Client: Which surface of my target, a bacterial alpha/beta hydrolase fold-3 domain-containing protein, does this 82-residue minibinder cover?

Target: MRDVQQSFFYYEQALQTRKGIGDLWGEAQTASDQDGPALAFQLLIYPDLDFRRTNFSIREYAGKYGNITRESQNWFMDHYLNSAEEKLNPLVSPLLAPNLKELPPALIITAEYDALRDEGEQYGQRLEEAGVPVTVSRYQGMIHEFVRHSFDQSKQARAEAAAALQKAFAL

Starting binder: MTLDELAELLREAVRDDRDSAVVQVQVGGSTLELFAEQDDDGYSVAAYRTSDDPDDLALFDDVLEIVAAALKAVLARRRARR

The predicted pose of the binder on its target:
């Protein structure tokens, strides 16, 4: 349990990001009725989208390749969330949002050996099914947080992200 | 790098004739919004965290570096074309 404080910190950060994505989903639902600037693009790099923690990559890679153990994941989720039902709230688990129509185009970058891989790719599948343009790029052989490192694929992922931002701002 | 420095890079990269645009960037658990807006005083740009925890600076640094590298590449390409 020496990683307890670090695991809690990680899940608290992920929950705050999920709230932001949930708010963005809610804003996109209402933005068509408002005069403010529209959200033009989503760049999602190994995003944390689903507190249910039931998919294959979570089960298979927890405790491997630098991912936290499944036991640690469950312990912090049980103590961080007020109830098990909160895992199903789209503000907590944006993958469960009921309607993704009218969200902007997205690039989703995942790593093969990342516990978060499948939820990122499932979000991409849901976006595609909703008619939203999406690119999902899985980087083979890579681990969680690989984009910050010096692997050839790390450089490739950063270049892909840069190209997406150039296009999003018409640069 | 700081959010102010990123906003300055964005200001240099975004052309003055652009309409307003917002781009969301998420890396792991960290989220950043980049926006550019035309107003009465000219064209302004900013970068904000939409979901932040001050204790997550390492992941936030990843977001800033990725975005900064993209903007620097744009600027380098433009200077080479001029």
């Amino acid at each position: 349990m020496r990683d307890v404080q670090q695991s809690f910190f990680y899940y608290e950060q992920a929950l705050q990001t999920r709230k932001g994505i949930g708010d963005l989903w809610g804003e996109a639902q209402t933005a068509s009725d408002q005069d403010g600037p529209a959200l033009a693009f989503q760049l999602l790099i190994y995003p944390d989208l689903d507190f249910r923690r039931t998919n294959f990559s979570i089960r298979e890679y927890a405790g491997k390749y630098g991912n936290i153990t499944r036991e640690s994941q469950n312990w912090f989720m049980d103590h961080y969330l007020n109830s098990a039902e909160e895992k199903l709230n789209p503000l907590v688990s944006p993958l469960l949002a009921p309607n993704l129509k009218e969200l902007p185009p997205a690039l989703i970058i995942t790593a093969e050996y990342d516990a978060l891989r499948d939820e990122g790719e499932q979000y991409g599948q849901r976006l595609e099914e909703a008619g939203v343009p999406v690119t999902v790029s899985r980087y083979q052989g890579m681990i969680h947080e690989f984009v910050r490192h010096s692997f050839d694929q790390s450089k490739q992922a950063r270049a892909e992200a840069a190209a997406a931002l150039q296009k999003a701002f018409a640069l | 790098m700081t959010l102010d420095e990123l906003a300055e890079l964005l200001r240099e990269a975004v052309r003055d004739d652009r309409d307003s645009a917002v781009v969301q960037v998420q890396v792991g658990g960290s989220t950043l919004e980049l926006f550019a807006e035309q107003d009465d005083d000219g064209y302004s740009v900013a970068a904000y965290r939409t979901s932040d925890d001050p204790d997550d600076l390492a992941l936030f640094d990843d977001v800033l570096e990725i975005v900064a590298a993209a903007l620097k590449a744009v600027l380098a390409r433009r200077r080479a074309r001029r």

Consultant: The binder's first strand pairs with target strand F41 to I45, while its helices cover a largely hydrophobic patch including target V147, L165 and F169. All structures and effects on binding here are computed predictions, not measurements.

Client: Each step builds on the baseline, the best design so far. Do A13V, S51Y and D56H make the binder stickier?

Consultant: No, it is predicted to be about equally sticky. V13 in helix 1 reaches target F169, loop residue 51 trades target Q16 for F76, and H56 grazes target E145. Contacts lost as the pose shifts may offset these gains.

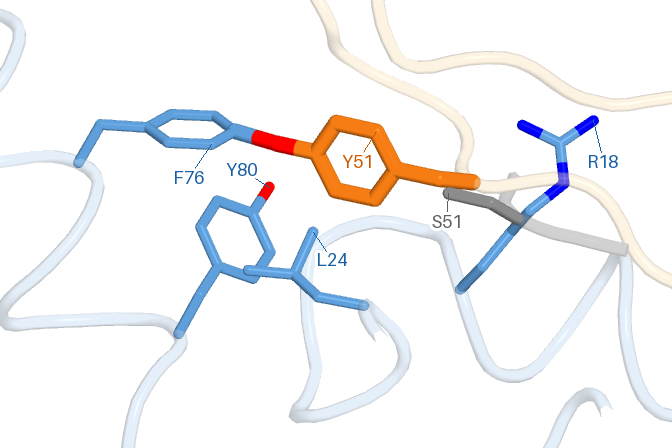
S51Y with target R18, L24, F76 and Y80; the old side chain is gray, the new orange and the target blue. Throughout, dashed lines are the polar contacts of just the one model drawn; only those that persist from model to model count as bonds in the text.

Client: Do A13M, D53E and D62S leave binding better or worse?

Consultant: Worse, by prediction. M13 reaches target F169, but E53 has no steady partner, and D62S removes helix 2's salt bridge to target R148. That loss is plausibly costly, though not isolated.

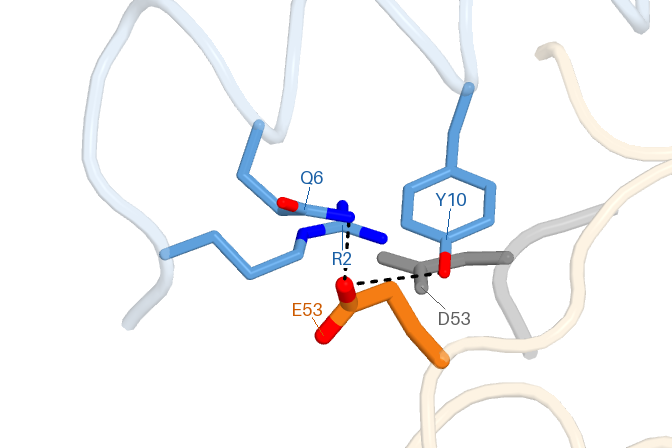
D53E with target R2, Q6 and Y10.

Client: Is the binder improved by R18Y and D62E?

Consultant: It appears not; modelled binding worsens. Loop residue 18 leaves target A170. E62 still touches target R148 but forms no salt bridge, suggesting that side-chain length matters alongside charge.

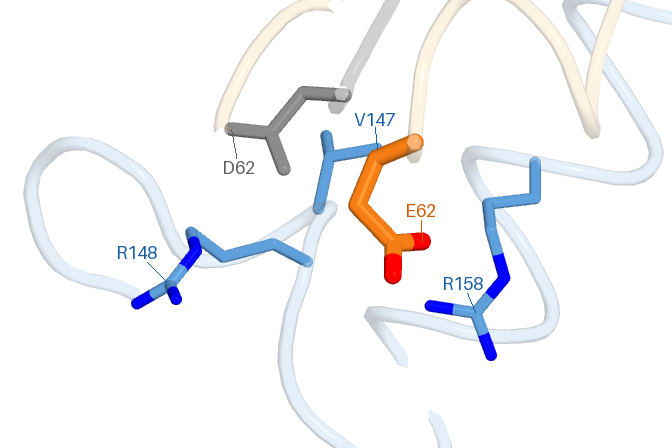
D62E with target V147, R148 and R158.

Client: Does the A70G variant bind more tightly or more loosely?

Consultant: Neither; it is expected to bind about as well. Removing the methyl group gives up most of this helix 2 position's contact with target A162 and L165, apparently at little cost.

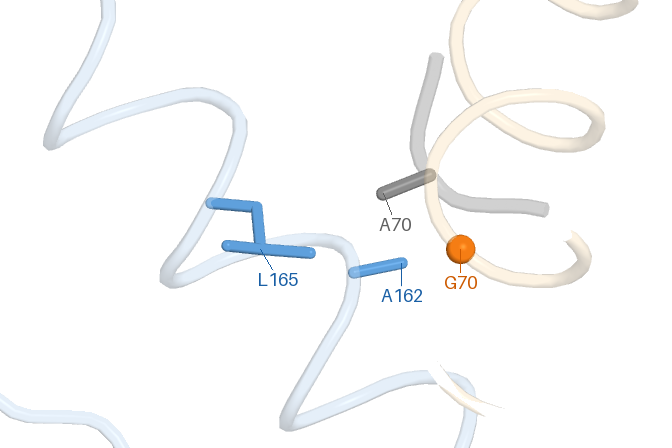
A70G with target A162 and L165.

Client: Suppose someone swaps in G29S, D53P and A73G. Is that an upgrade?

Consultant: Yes, a predicted upgrade, and the new baseline. D53P removes a negative loop charge near target E12, possibly easing repulsion. Residue 29 loses its backbone hydrogen bond to target T17, G73 has no steady contact, and binder A13 settles against target L171. No single mutation can take the credit.

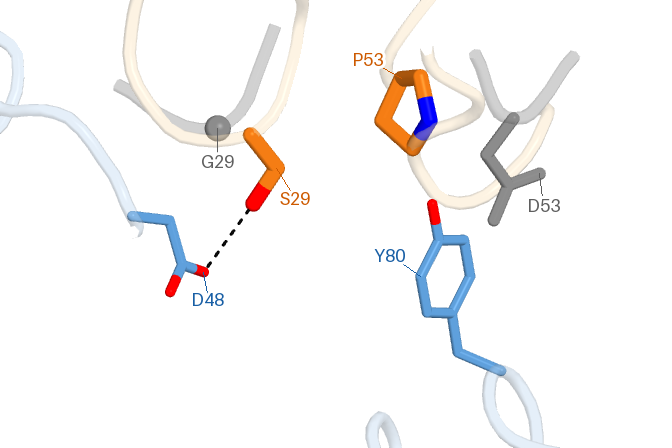
G29S and D53P with target D48 and Y80.

Client: Would A21R and V27M hurt the binder's grip?

Consultant: No, the computed grip improves, and both join the baseline. In strand 1, R21 replaces glancing contacts with a hydrogen bond to the backbone of target A168 and packing against F169. M27 keeps valine's partners, target I45 and Y46. Arginine's reach may help, but the two effects aren't separated.

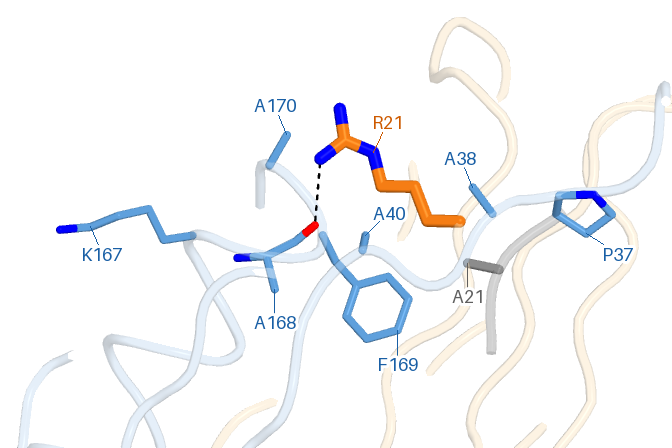
A21R with target A40, A168 and F169.

Client: Do V25I, P53V and R77I make it stickier?

Consultant: No, far less sticky in the prediction. I25 still meets target L43 and V53 has no steady partner, while I77 cannot make arginine's hydrogen bond to target Q166. Binder V22 also loses a backbone bond to target A38, so weaker polar anchoring may contribute.

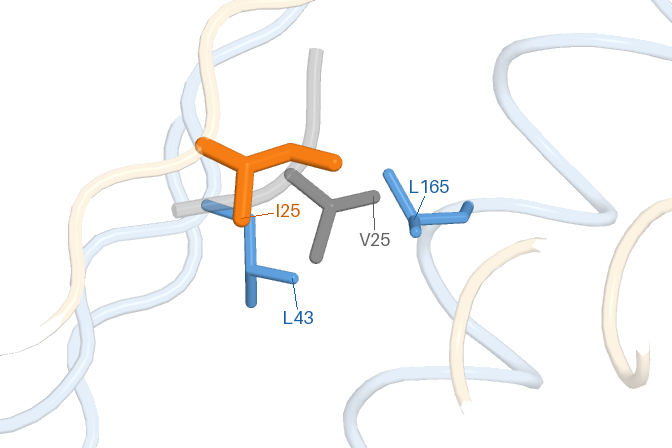
V25I with target L43 and L165.

Client: Is binding better or worse with E37R and L59Y?

Consultant: Far worse, as modelled. Y59 in helix 2 gains a hydrogen bond to target E145, but R37 in strand 2 leaves target P37. The shifted pose also separates binder V67 from target L165, and such losses may outweigh the new bond.

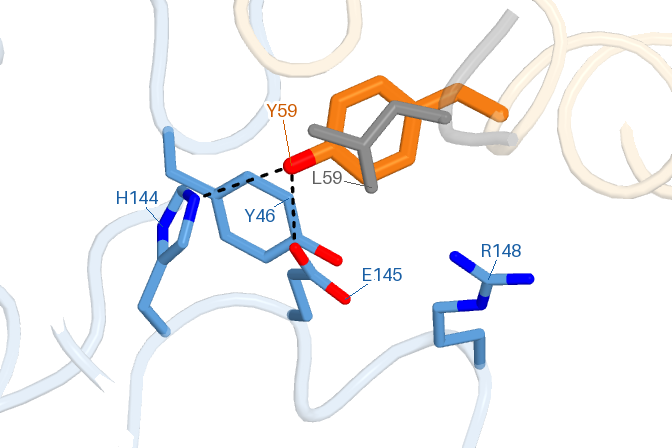
L59Y with target Y46, H144, E145 and R148.

Client: Is the binder improved by Q26M?

Consultant: It appears not; predicted binding falls sharply. Methionine keeps the strand pairing and adds contacts with target I21 and L49, but loses glutamine's hydrogen bond to the backbone of target D48. Binder R21 also loses its hold on target A168 and F169. The extra hydrophobic contact apparently cannot compensate.

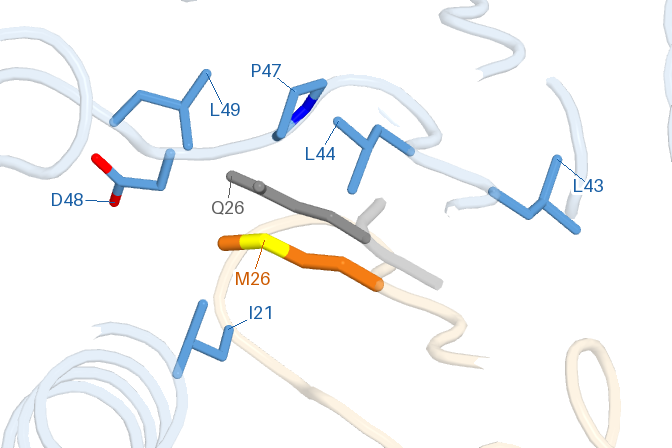
Q26M with target I21, L44, P47, D48 and L49.

Client: On this baseline, does A70G tighten or loosen binding?

Consultant: Neither, by prediction. Contact with target A162 and L165 fades again, so this methyl group looks dispensable. The baseline keeps alanine.

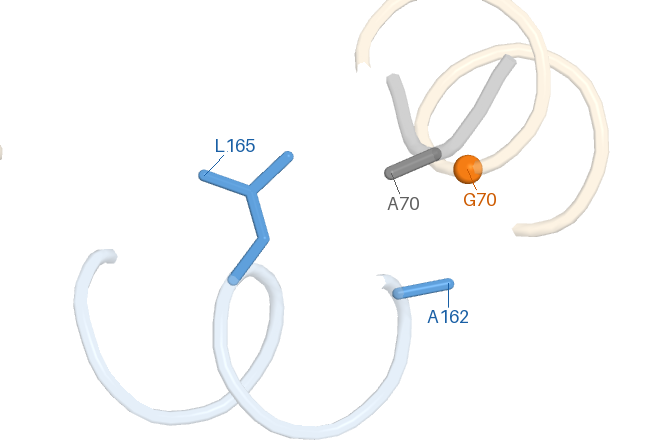
A70G with target A162 and L165.

Client: Would swapping in L10I, P53M and I66W be an upgrade?

Consultant: No, a large predicted downgrade. I10 in helix 1 only grazes target F169, and M53 has no steady partner. W66 keeps target V147 and R158 and adds I45, but the pose moves. Tryptophan's bulk or isoleucine's different branching could be responsible.

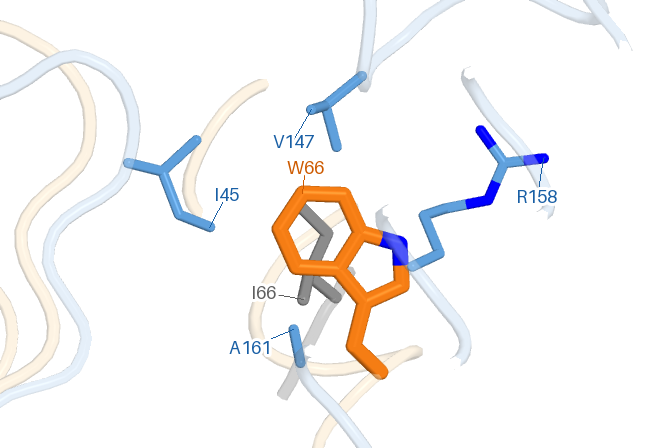
I66W with target I45, V147, R158 and A161.

Client: Would L10F and L71Q hurt the grip?

Consultant: Yes, they are expected to weaken it greatly. Residue 10 leaves target F169 for L24 and P37, and binder R21 loses F169 too. Polar Q71 in helix 2 only brushes that ring. Disturbed packing around it is a likely cost.

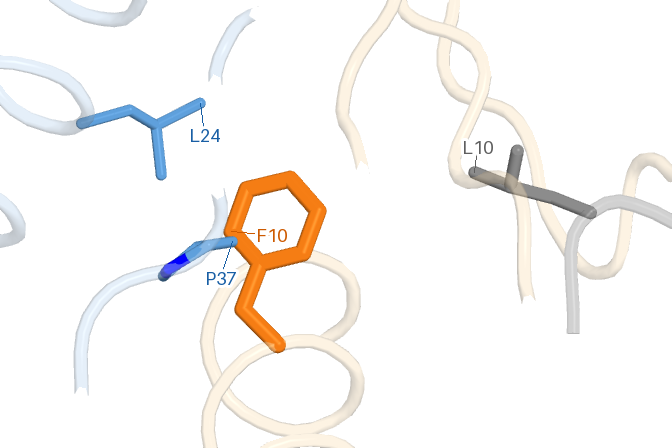
L10F with target L24 and P37.

Client: Do M27F, P53I and L59H make it stickier?

Consultant: No, it is computed to be far less sticky. I53 reaches target Q13 and T17, and H59 hydrogen-bonds to target E145, but F27 loses target Y46. A rigid ring may fit there less well than valine or methionine, though this step doesn't isolate it.

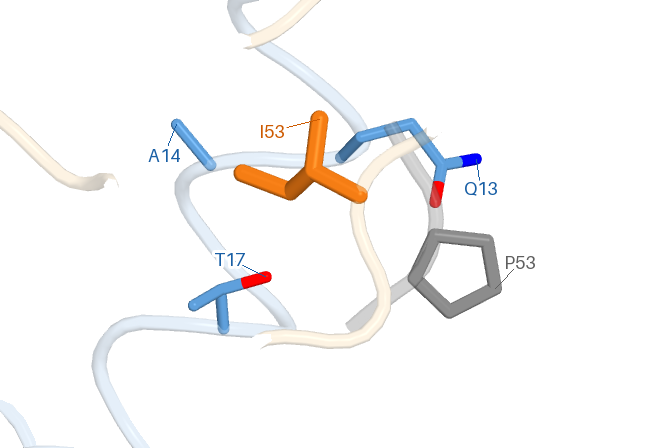
P53I with target Q13, A14 and T17.

Client: Does D52A leave binding better or worse?

Consultant: Far worse, in the prediction. This loop aspartate only skims target L15, R18 and Y80, so its contacts don't explain the drop. The pose shifts, and binder V22 loses its backbone bond to target A38, suggesting an indirect effect.

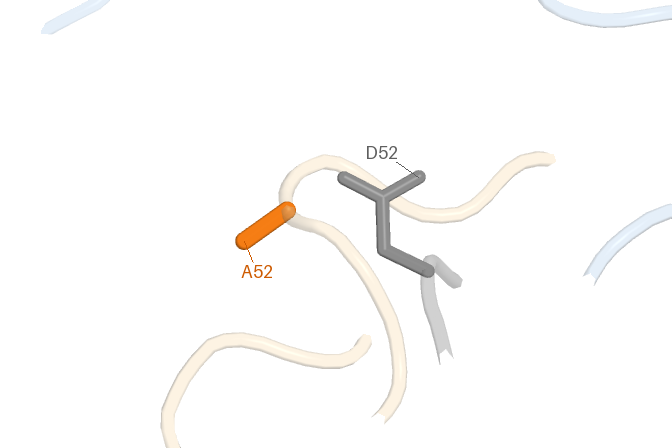
D52A, with no target residue close enough to draw.

Client: Is the binder improved by V74A?

Consultant: It appears so; predicted binding improves, and the mutation enters the baseline. Alanine keeps target L171 and gives up Q166. A smaller side chain may let helix 2 sit more comfortably, though no new contact accounts for the gain.

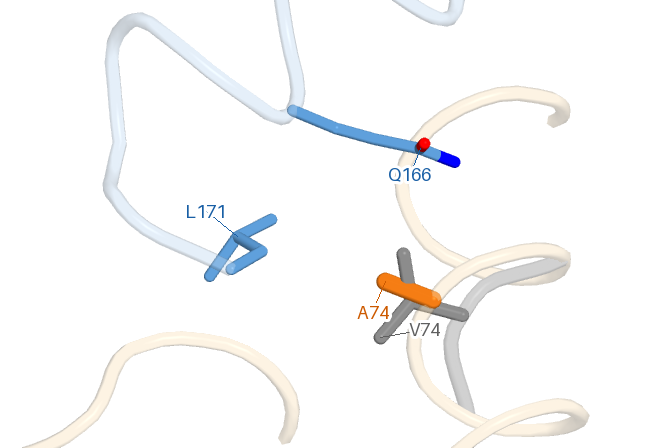
V74A with target Q166 and L171.

Client: Does a variant with Q26M and D52F bind more tightly or more loosely?

Consultant: Neither; modelled binding is similar, so the baseline stays. M26 adds target D48 and L49, and F52 meets target A14. Unlike before, the baseline's Q26 has no hydrogen bond to target D48 to lose. That may make methionine tolerable, or F52 may compensate.

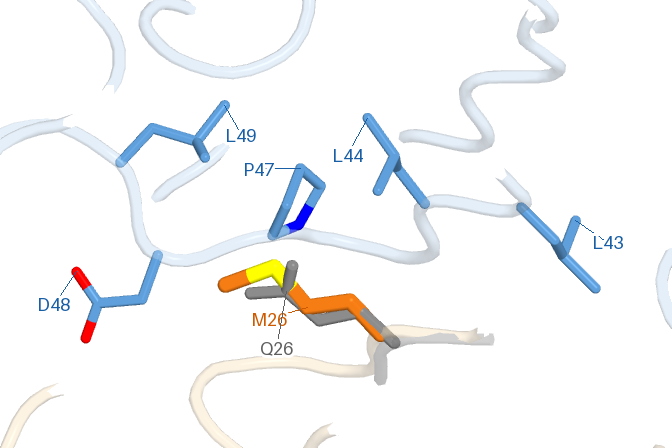
Q26M with target L43, L44, P47, D48 and L49.

Client: Suppose E37I and P54T go in. Is that an upgrade?

Consultant: No, the prediction is more of a wash. I37 keeps target P37 and adds W25, while loop residue T54 reaches target R2. Binder S20 loses target P37, and the added contacts bring no evident net benefit.

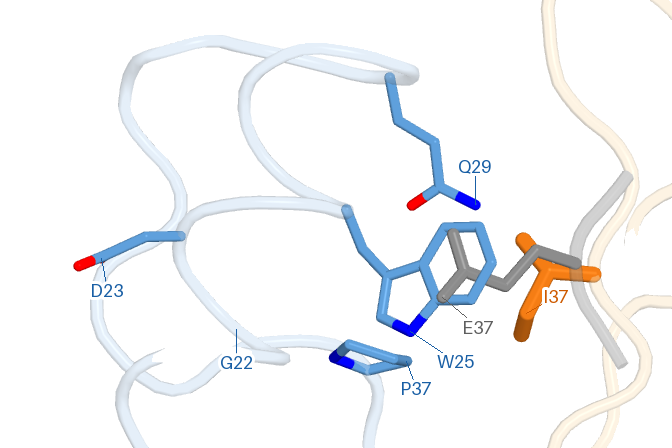
E37I with target W25, Q29 and P37.

Client: Would E37A and L71E hurt the grip?

Consultant: Yes, computed binding weakens greatly. Neither new side chain holds the target, and binder L10 and R18 lose target F169 and A170, respectively. Placing a charge near that hydrophobic patch may be costly, as may shortening residue 37.

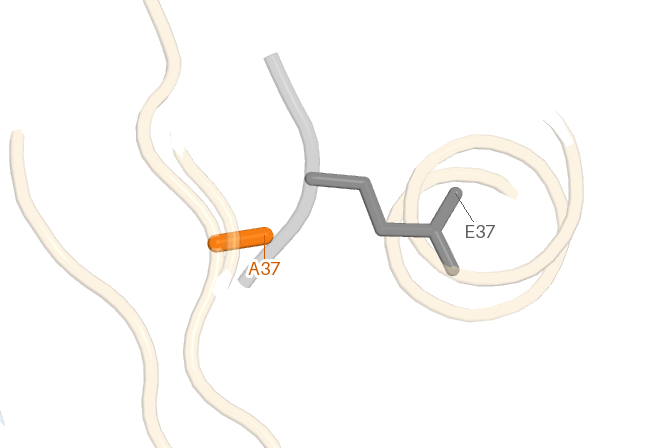
E37A, with no target residue close enough to draw.

Client: Which design is best overall?

Consultant: The one carrying A21R, V27M, G29S, D53P, A73G and V74A. It is predicted to bind far better than the start, with a confidently modelled interface.

Its sequence: MTLDELAELLREAVRDDRDSRVVQVQMGSSTLELFAEQDDDGYSVAAYRTSDPPDDLALFDDVLEIVAAALKGALARRRARR

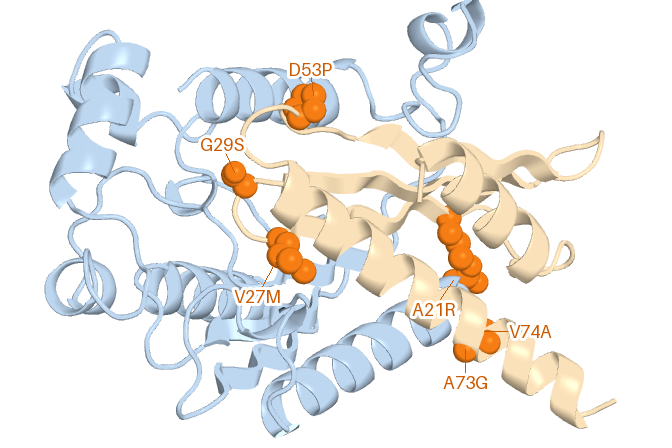
The final complex, with the target pale blue, the binder pale orange and the mutated side chains as orange spheres.

Client: What does this target want from a binder?

Consultant: The predictions favor backbone pairing from binder V22 to G28 along target A40 to D48, with nonpolar V23, V25 and M27 against target F41, L43, I45 and Y46. They favor surrounding target F169 with binder L10, L34 and a long, hydrogen-bonding R21. On helix 2, they favor a short acid at 62 for target R148, an aliphatic residue at 66 for target V147, small residues at 70 and 74, and arginine at 77 for target Q166. In the loop, the best design pairs D52 with uncharged P53.

They argue against D52A and give no reason to prefer methionine at 26. More tentatively, since these mutations come in groups, they disfavor aromatic rings at binder positions 10, 27, 59 and 66, and polar or charged replacements for L71. Above all, avoid buying a new contact at the expense of the strand pairing or the packing around target F169.